# Editing a minibinder against a Vitis protein

The target was the reverse transcriptase zinc-binding domain-containing protein from Vitis.

Target sequence: MHFNLFFFLLSSILEDRMLWKETTNEIFSVKSLYNVLTSRRVDHFPNSMIWSPCVPTKVSFFAWEAPWGKVLTLDQLKKRGRILANRCFLCCEEEKSIDHILIHCTRARVIWELLFALFRVTWVLPLSVRDTLIGWCGFNLGKKRRKVWKAAPLCLFWTVWKERNRIAFDNEEFSIHRLKNSFVCNLWSWTKLVVNEGLLPLLSFFDWLGAK

Starting minibinder: MKEVIEKLVKFFRRIAKKYRAYAKKNGSNGSYYYPDISAADVLDDSEMEELFRLLKQFQKELDNE

This is the structural model for those sequences.
């Protein structure tokens, strides 16, 4: 809902085209901002899924950004004449996109498989982040486990994104063990109050997730 | 309305400085878009709250006119 306005303003100012002369003053008019808010048909958006009280604000904020898939296509990059790294920093095998990094990447898939193993469920992931969140329901789970289930993909998105950032920007090598440990520790830490057993050790938490 | 737009522009000018500093620190080739940089990496919690407050204010004033 508000994402299109956020992205428009951010990209306009970062590209430094909003600050040049006379003909661009209309970009900030009420009419132009209204058109940005209404220019696209609004599909339903998984707000209740994204704005979980269980996770840190940054985690929900990242999950709010991710479904929109705002990336420049390869053709747009070529038209700008830039030489950009186009490979995923996690697997180094595929073109980067938010849907690849969070859903399709073989490194991210390891954490998805861990998530499904912890809850003892079989699940088929859709092609996109947006569809994953829209279809993410836990109707066969008890009330408390359902809250943790709903937090799990948000936790996964953030954990995978932070590992990607360590590799891309901090000169660290990929570590599947660090990624797995970060995921389970974050999920445990952020959801322990919801479990109503605030002192469950990590191993007891794993048993609780898999219970019926 | 005019006041909300001015607040939005001023806020985005402020966070754009943070975005540019983050991109420079991390050796970006001038890309500020996903999947290279997320606003969640750049903004703190108070800035995220301010962003949504301003966006809601704009939507509210737009709906009144």
């Amino acid at each position: 809902m508000h994402f299109n306005l956020f992205f428009f303003l951010l990209s306009s100012i970062l590209e430094d085209r909003m600050l040049w002369k006379e003909t661009t003053n209309e970009i900030f008019s009420v009419k132009s901002l209204y058109n940005v808010l209404t220019s696209r048909r609004v599909d339903h958006f998984p707000n209740s899924m994204i704005w979980s009280p269980c996770v840190p604000t940054k985690v929900s904020f990242f999950a709010w950004e991710a479904p929109w898939g705002k990336v420049l296509t390869l053709d747009q990059l070529k038209k700008r004449g830039r030489i950009l790294a186009n490979r995923c920093f996690l697997c180094c095998e595929e073109e980067k996109s938010i849907d690849h990094i969070l859903i399709h990447c073989t490194r991210a898939r390891v954490i998805w498989e861990l998530l499904f193993a912890l809850f003892r469920v079989t699940w088929v992931l859709p092609l996109s982040v947006r569809d994953t969140l829209i279809g993410w329901c836990g109707f066969n789970l008890g009330k408390k486990r359902r809250k943790v289930w709903k937090a799990a993909p948000l936790c996964l998105f953030w954990t995978v994104w932070k590992e990607r950032n360590r590799i891309a920007f901090d000169n660290e090598e990929f570590s599947i063990h660090r990624l797995k440990n970060s995921f389970v520790c974050n999920l445990w830490s952020w959801t322990k109050l919801v479990v109503n057993e605030g002192l469950l050790p990590l191993l007891s938490f794993f048993d609780w997730l898999g219970a019926k | 309305m005019k006041e909300v737009i001015e607040k939005l522009v001023k806020f985005f000018r402020r966070i754009a400085k943070k975005y540019r500093a983050y991109a420079k620190k991390n050796g970006s080739n001038g890309s500020y878009y996903y999947p290279d940089i997320s606003a969640a990496d750049v903004l703190d919690d108070s800035e995220m709250e301010e962003l949504f407050r301003l966006l809601k204010q704009f939507q509210k004033e737009l709906d009144n006119e």

All structures were computed, and the changes in binding estimated from them have not been tested by experiment.

## Mutant 1: K2→I and A39→K

Binder K2, in the first helix, had no steady partner. Loop residue A39 lay against target F6 and F61, its backbone hydrogen-bonded to target E65.

This mutant was expected to bind far less tightly than the starting design, which remained the working design. It could not be placed reliably on the target. Lysine may have been too long for alanine's aromatic niche, though the edits were not tested separately.

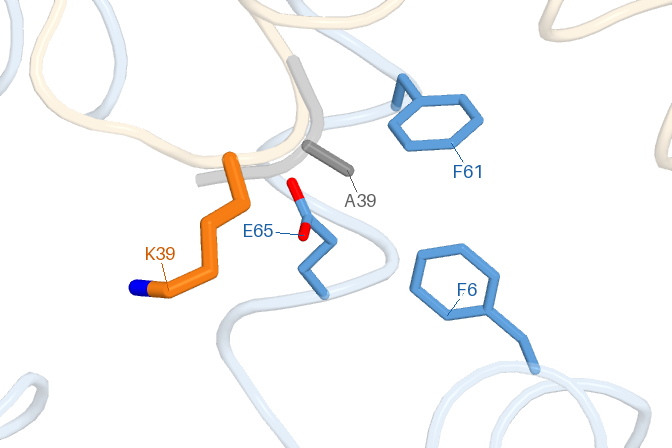
A39→K overlaid on the earlier pose, with the old side chain gray, the new one orange, and target F6, F61 and E65 blue. These views use one predicted model apiece and draw its polar contacts as dashes; only those that persist from model to model count as bonds in the text.

## Mutant 2: S31→E and A39→K

The same edit beside target F6 and F61 was paired with one at binder S31, a loop residue without a lasting contact.

By the model's reckoning, this mutant was a much weaker binder, and it was dropped. No dependable bound arrangement emerged. The shared lysine became the likelier cause.

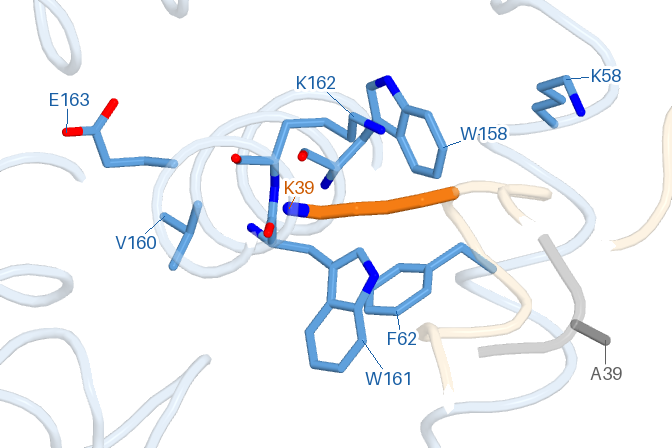
A39→K overlaid on the earlier pose, near target K58, F62, W158 and W161.

## Mutant 3: D36→E and A39→K

Here A39→K accompanied an edit at binder D36, which formed salt bridges from the loop to target K96 and R164 and a backbone hydrogen bond to the latter.

With these edits, the modelled binder appeared to hold the target far less tightly, and neither was kept. Its placement was again uncertain. Three different companions had given one result, pointing to K39 and revealing little about E36.

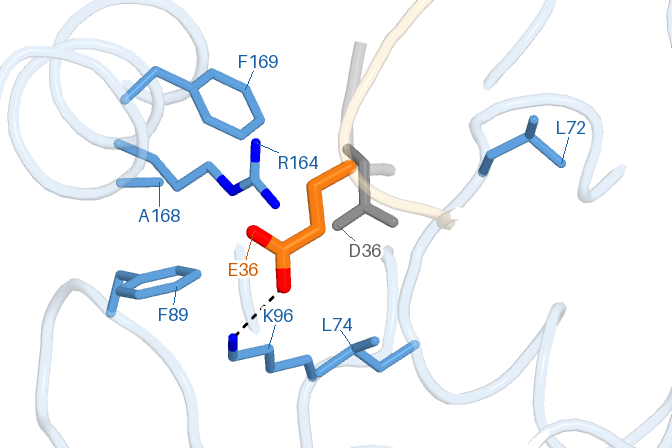
D36→E with target F89, K96, R164 and F169.

## Mutant 4: P35→Y and D36→E

Binder loop residue P35 only grazed target K96 and R164, the salt-bridge partners of its neighbor D36.

Once these edits were introduced, the predicted interaction strengthened, and the mutant became the working design. E36 kept both salt bridges and the backbone bond. Y35 rested against target T73 and L77 and made a main-chain hydrogen bond with target L72. Binder Y32 also reached target R82, and binder Y34 met target F7 and S11. Replacing proline frees a backbone NH and relaxes the chain, which may have seated the loop better, but neither edit could be credited alone.

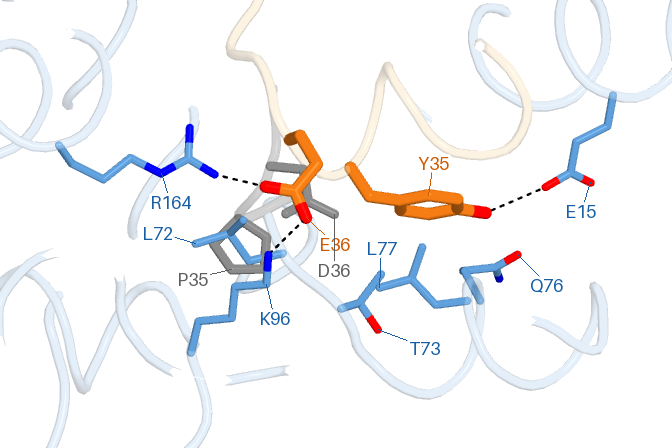
P35→Y and D36→E with target L72, T73, L77, K96 and R164.

## Mutant 5: Y32→I and A40→N

In the binder loop, Y32 touched target L77, R82 and L84. A40 nestled among target F61, F62 and W158, with a backbone bond to target E65.

Computed binding went down sharply, so the working design stood. No trustworthy complex was obtained. Asparagine may have been too large and polar for the aromatic cluster, and isoleucine may have lacked tyrosine's reach.

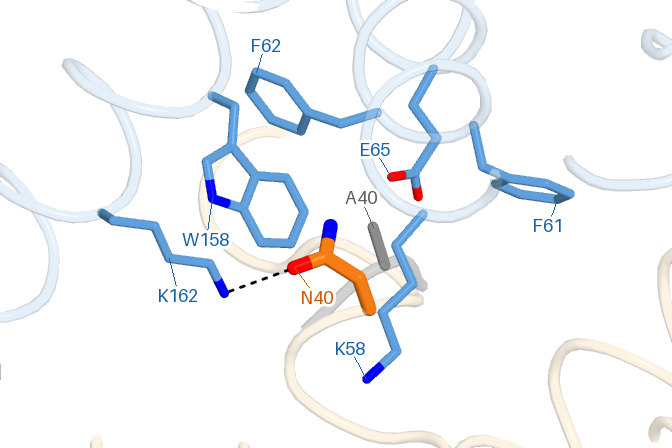
A40→N with target F61, F62, E65 and W158.

## Mutant 6: S31→D and Y35→F

Binder S31 now hydrogen-bonded to target R82, while binder Y35 lay along target L72, T73 and L77.

The mutant was predicted to bind less tightly than the working design and was set aside. D31 formed a salt bridge with target K79 instead, and F35 only brushed target L72 and T73. Contacts with target V30 were also lost, as was that between binder Y34 and target L14. Either the new charge or the missing tyrosine hydroxyl could have drawn the loop out of place.

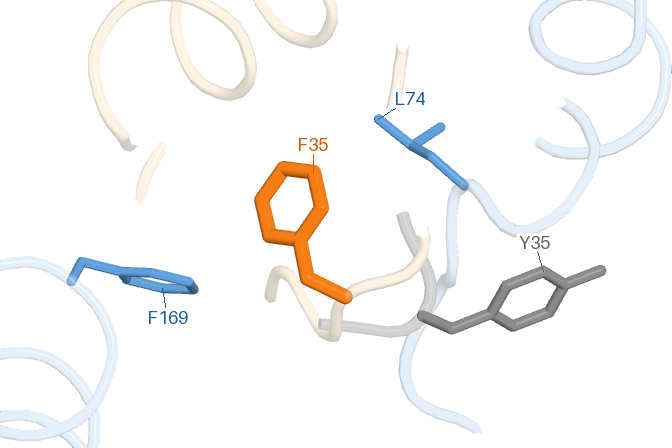
Y35→F, with the old binder overlaid on the new pose, near target L74 and F169.

## Mutant 7: D41→M and K56→T

Binder loop residue D41 hydrogen-bonded to target W161 and N165. K56, in the binder's second helix, scarcely reached target H2.

The model rated this mutant a weaker binder, and it was not retained. M41 lay against target W158, W161 and K162, while T56 remained marginal. Binder L43 gained target F61, but binder Y32 and Y33 lost target L77 and L14, respectively. Nonpolar contact probably did not repay the lost hydrogen bonds.

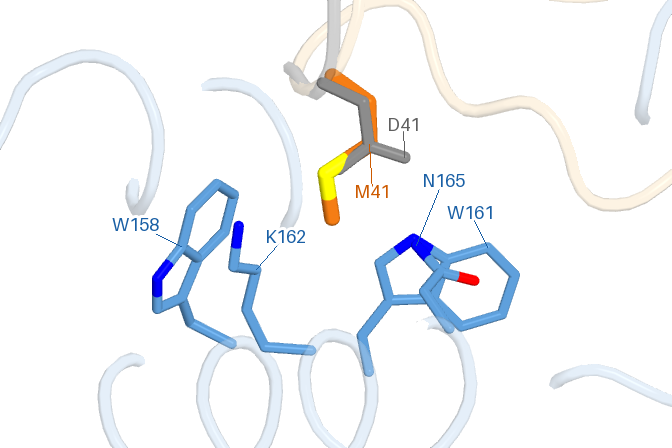
D41→M with target W158, W161, K162 and N165.

## Mutant 8: N26→I and D41→Y

Binder N26, in the first helix, leaned on target F169, and binder D41 bonded to target W161 and N165.

With this pair, binding appeared far weaker in the model, and both edits were discarded. No reliable structure was available to explain why. Tyrosine, like methionine, removed the carboxylate and may also have crowded the site, though I26 could have contributed.

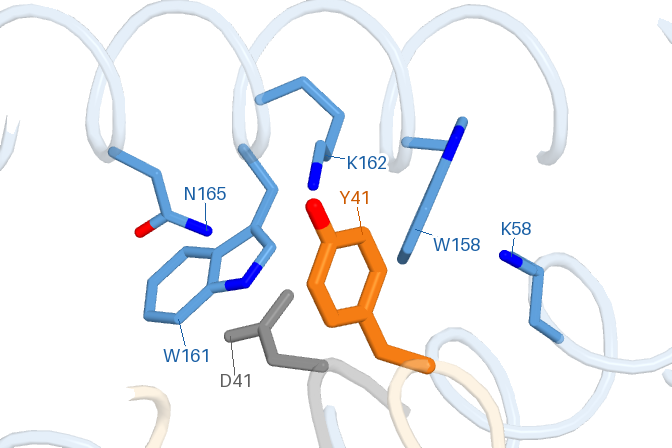
D41→Y overlaid on the earlier pose, near target W158, W161, K162 and N165.

## Mutant 9: G30→P and A39→G

Binder loop residue G30 had no regular partner, whereas A39 still met target F6, F61 and E65.

Once both edits were made, the modelled interaction grew stronger, and this mutant became the working design. P30 made no steady contact either. G39 gave up the aromatic packing but kept the backbone bond to target E65. The contacts did not explain the gain; proline's stiffness or glycine's freedom may have favored the loop's bound shape.

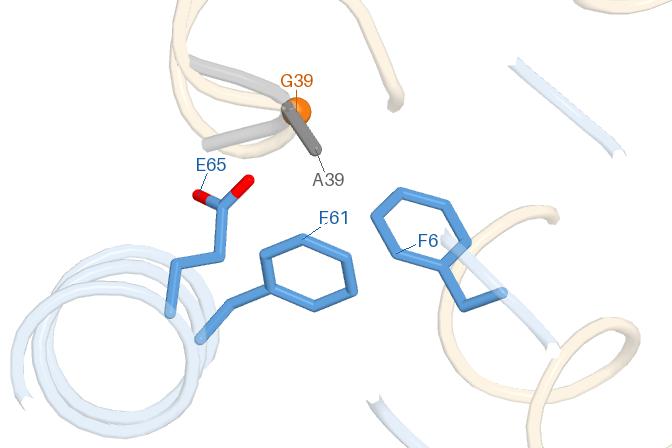
A39→G with target F6, F61 and E65.

## Mutant 10: M48→L and L62→K

In the binder's second helix, M48 touched target T57, K58 and F61, and L62 rested on target Y34.

Predicted binding fell steeply, leaving the working design unchanged. The binder shifted, and although L48 kept the same partners, K62 left target Y34 and merely skimmed target L37, T38 and R40. Charging a hydrophobic anchor seemed the likelier fault, but leucine's branching could also have mattered.

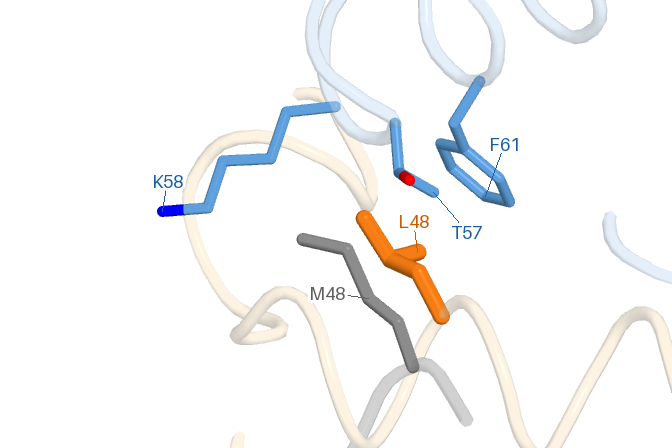
M48→L with target T57, K58 and F61.

## Mutant 11: G39→K and E65→Q

Binder G39 made its backbone bond to target E65. The binder's own E65, its last residue, had no stable contact.

This mutant was expected to bind much less tightly and was rejected. It found no convincing position on the target. Lysine at binder position 39 again seemed too bulky, despite the opposite charge nearby.

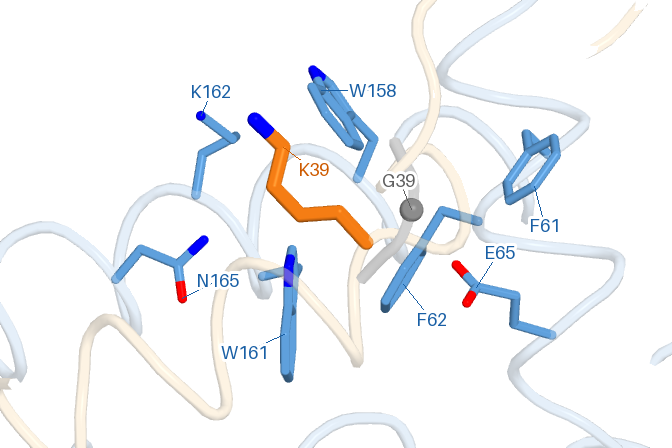
G39→K overlaid on the earlier pose, near target F61, F62, E65 and W161.

## Mutant 12: F12→Y and Y32→S

F12, in the binder's first helix, sat among target F6, L9, L10 and I13. Binder Y32 lay against target L77, R80 and R82.

By the model's estimate, the mutant was a far weaker binder, and it was not carried forward. Y12 kept its neighbors, but S32 had no steady contact, and binder M1 and F58 lost target V30 and L33, respectively. Removing the loop's ring plausibly cost packing, and a hydroxyl may have suited the nonpolar patch poorly.

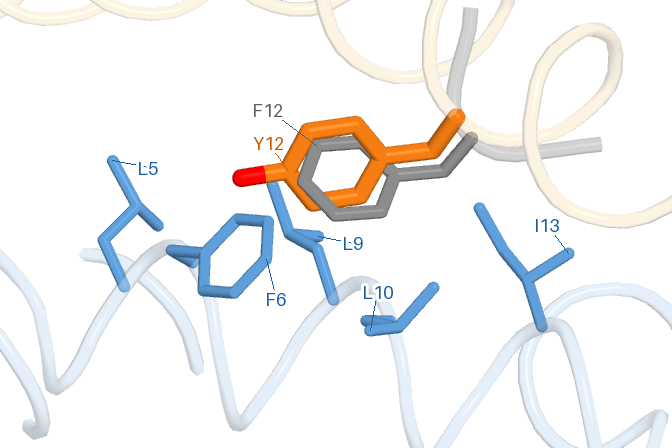
F12→Y with target F6, L9, L10 and I13.

## Mutant 13: S28→L and L55→M

Binder loop residue S28 lightly touched target R82 and F169. L55, in the binder's second helix, met target H2 and L5.

With these edits, the modelled binder appeared to bind more tightly, and it became the working design. L28 settled against target F169, and M55 added target F6 and W64 to leucine's partners. Together, these hydrophobic gains presumably outweighed the contacts lost by binder M1, A16 and Y32 with target V30, L14 and R80, respectively.

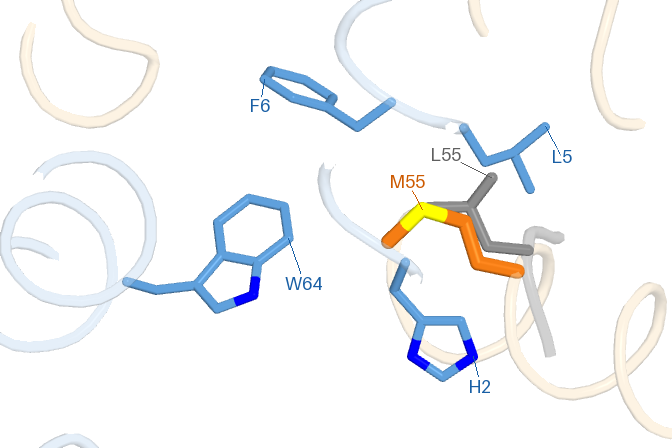
L55→M with target H2, L5, F6 and W64.

## Mutant 14: N26→H and S38→W

Binder N26 touched target F169. Loop residue S38 fitted against target F62 and W161 and hydrogen-bonded to target E65.

Once this pair was introduced, the computed interaction weakened greatly, and the working design was kept. The binding mode was unresolved. Tryptophan probably overfilled serine's space and sacrificed its hydrogen bond, although histidine's share was unknown.

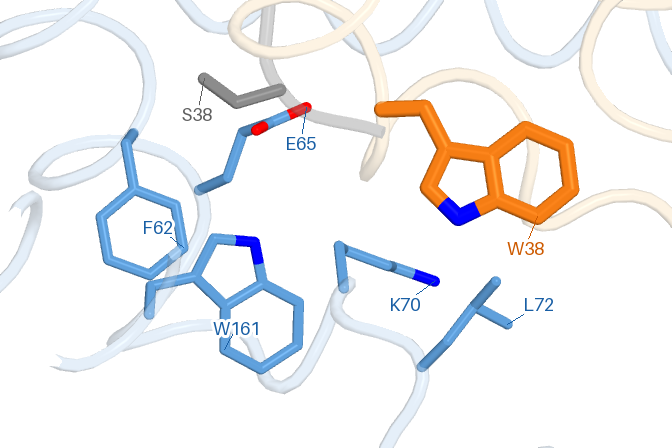
S38→W with target F62, E65, K70, L72 and W161.

## Mutant 15: R20→L and L51→I

R20, in the binder's first helix, touched target L14, bonded to the backbone of target I13 and formed a salt bridge with target D16. L51, in its second helix, lay on target F6 and F61.

Predicted binding went down, and neither edit was adopted. L20 touched target L14 and W20 without arginine's polar bonds, while I51 kept its partners. The binder moved, its D41 gaining a salt bridge with target K162 and its A40 losing target F61 and F62. Arginine may have helped hold the binder in register.

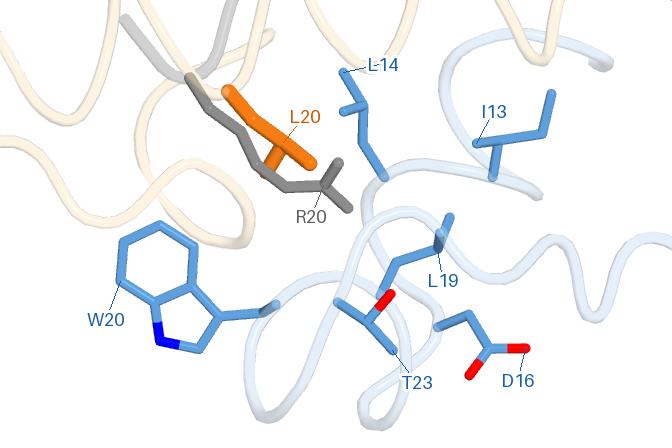
R20→L with target I13, L14, D16 and W20.

## Mutant 16: F12→L and Y19→R

Binder F12 contacted target F6, L9, L10 and I13, and Y19, on the same binder helix, covered target L10 and L14.

The mutant was predicted to bind far less tightly than the working design and was dropped. In a displaced complex, L12 met target F7, L10, S11 and L14, while R19 paired with target E15 and bonded to the backbone of target K70. Binder R20 lost target I13 and L14. The new polar bonds apparently could not replace the two rings on this hydrophobic surface.

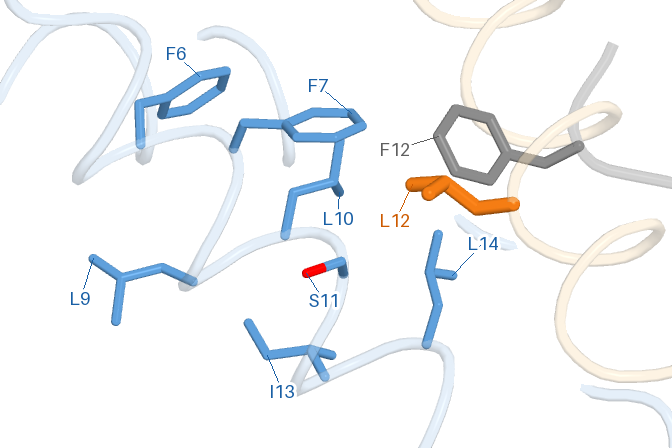
F12→L with target F6, F7, L9, L10, I13 and L14.

## The design with S28→L, G30→P, P35→Y, D36→E, A39→G and L55→M

Mutant 13, which inherited the edits of mutants 4 and 9, was the best overall and was predicted to bind far more tightly than the starting design.

Final sequence: MKEVIEKLVKFFRRIAKKYRAYAKKNGLNPSYYYYEISGADVLDDSEMEELFRLMKQFQKELDNE

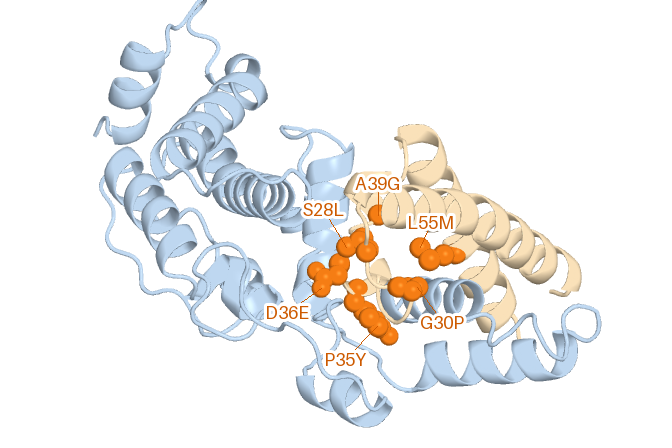
The final complex, with the target pale blue, the binder pale orange and the side chains that differ from the start as orange spheres.

The predictions favored a hydrophobic face on both binder helices. Aromatic F12 and Y19 covered the target helix from F6 to L14, with binder R20 adding polar bonds beside them. Binder M48, L51, F52, M55, F58 and L62 covered a surface that included target L5, F6, Y34, F61 and W64.

In the binder loop, they favored leucine at 28, proline at 30, tyrosines at 32 and 35, an acid at 36 for target K96 and R164, and aspartate at 41 for target W161 and N165. Small residues at binder positions 38 to 40 suited the aromatic site around target E65.

Because edits came in pairs, single-position preferences remained inferences. The predictions argued most consistently against lysine at binder position 39, and more tentatively against enlarging 38 or 40, placing a charge at 19 or 62, removing the interface's aromatic rings, or trading the polar bonds of R20 and D41 for hydrophobic contact.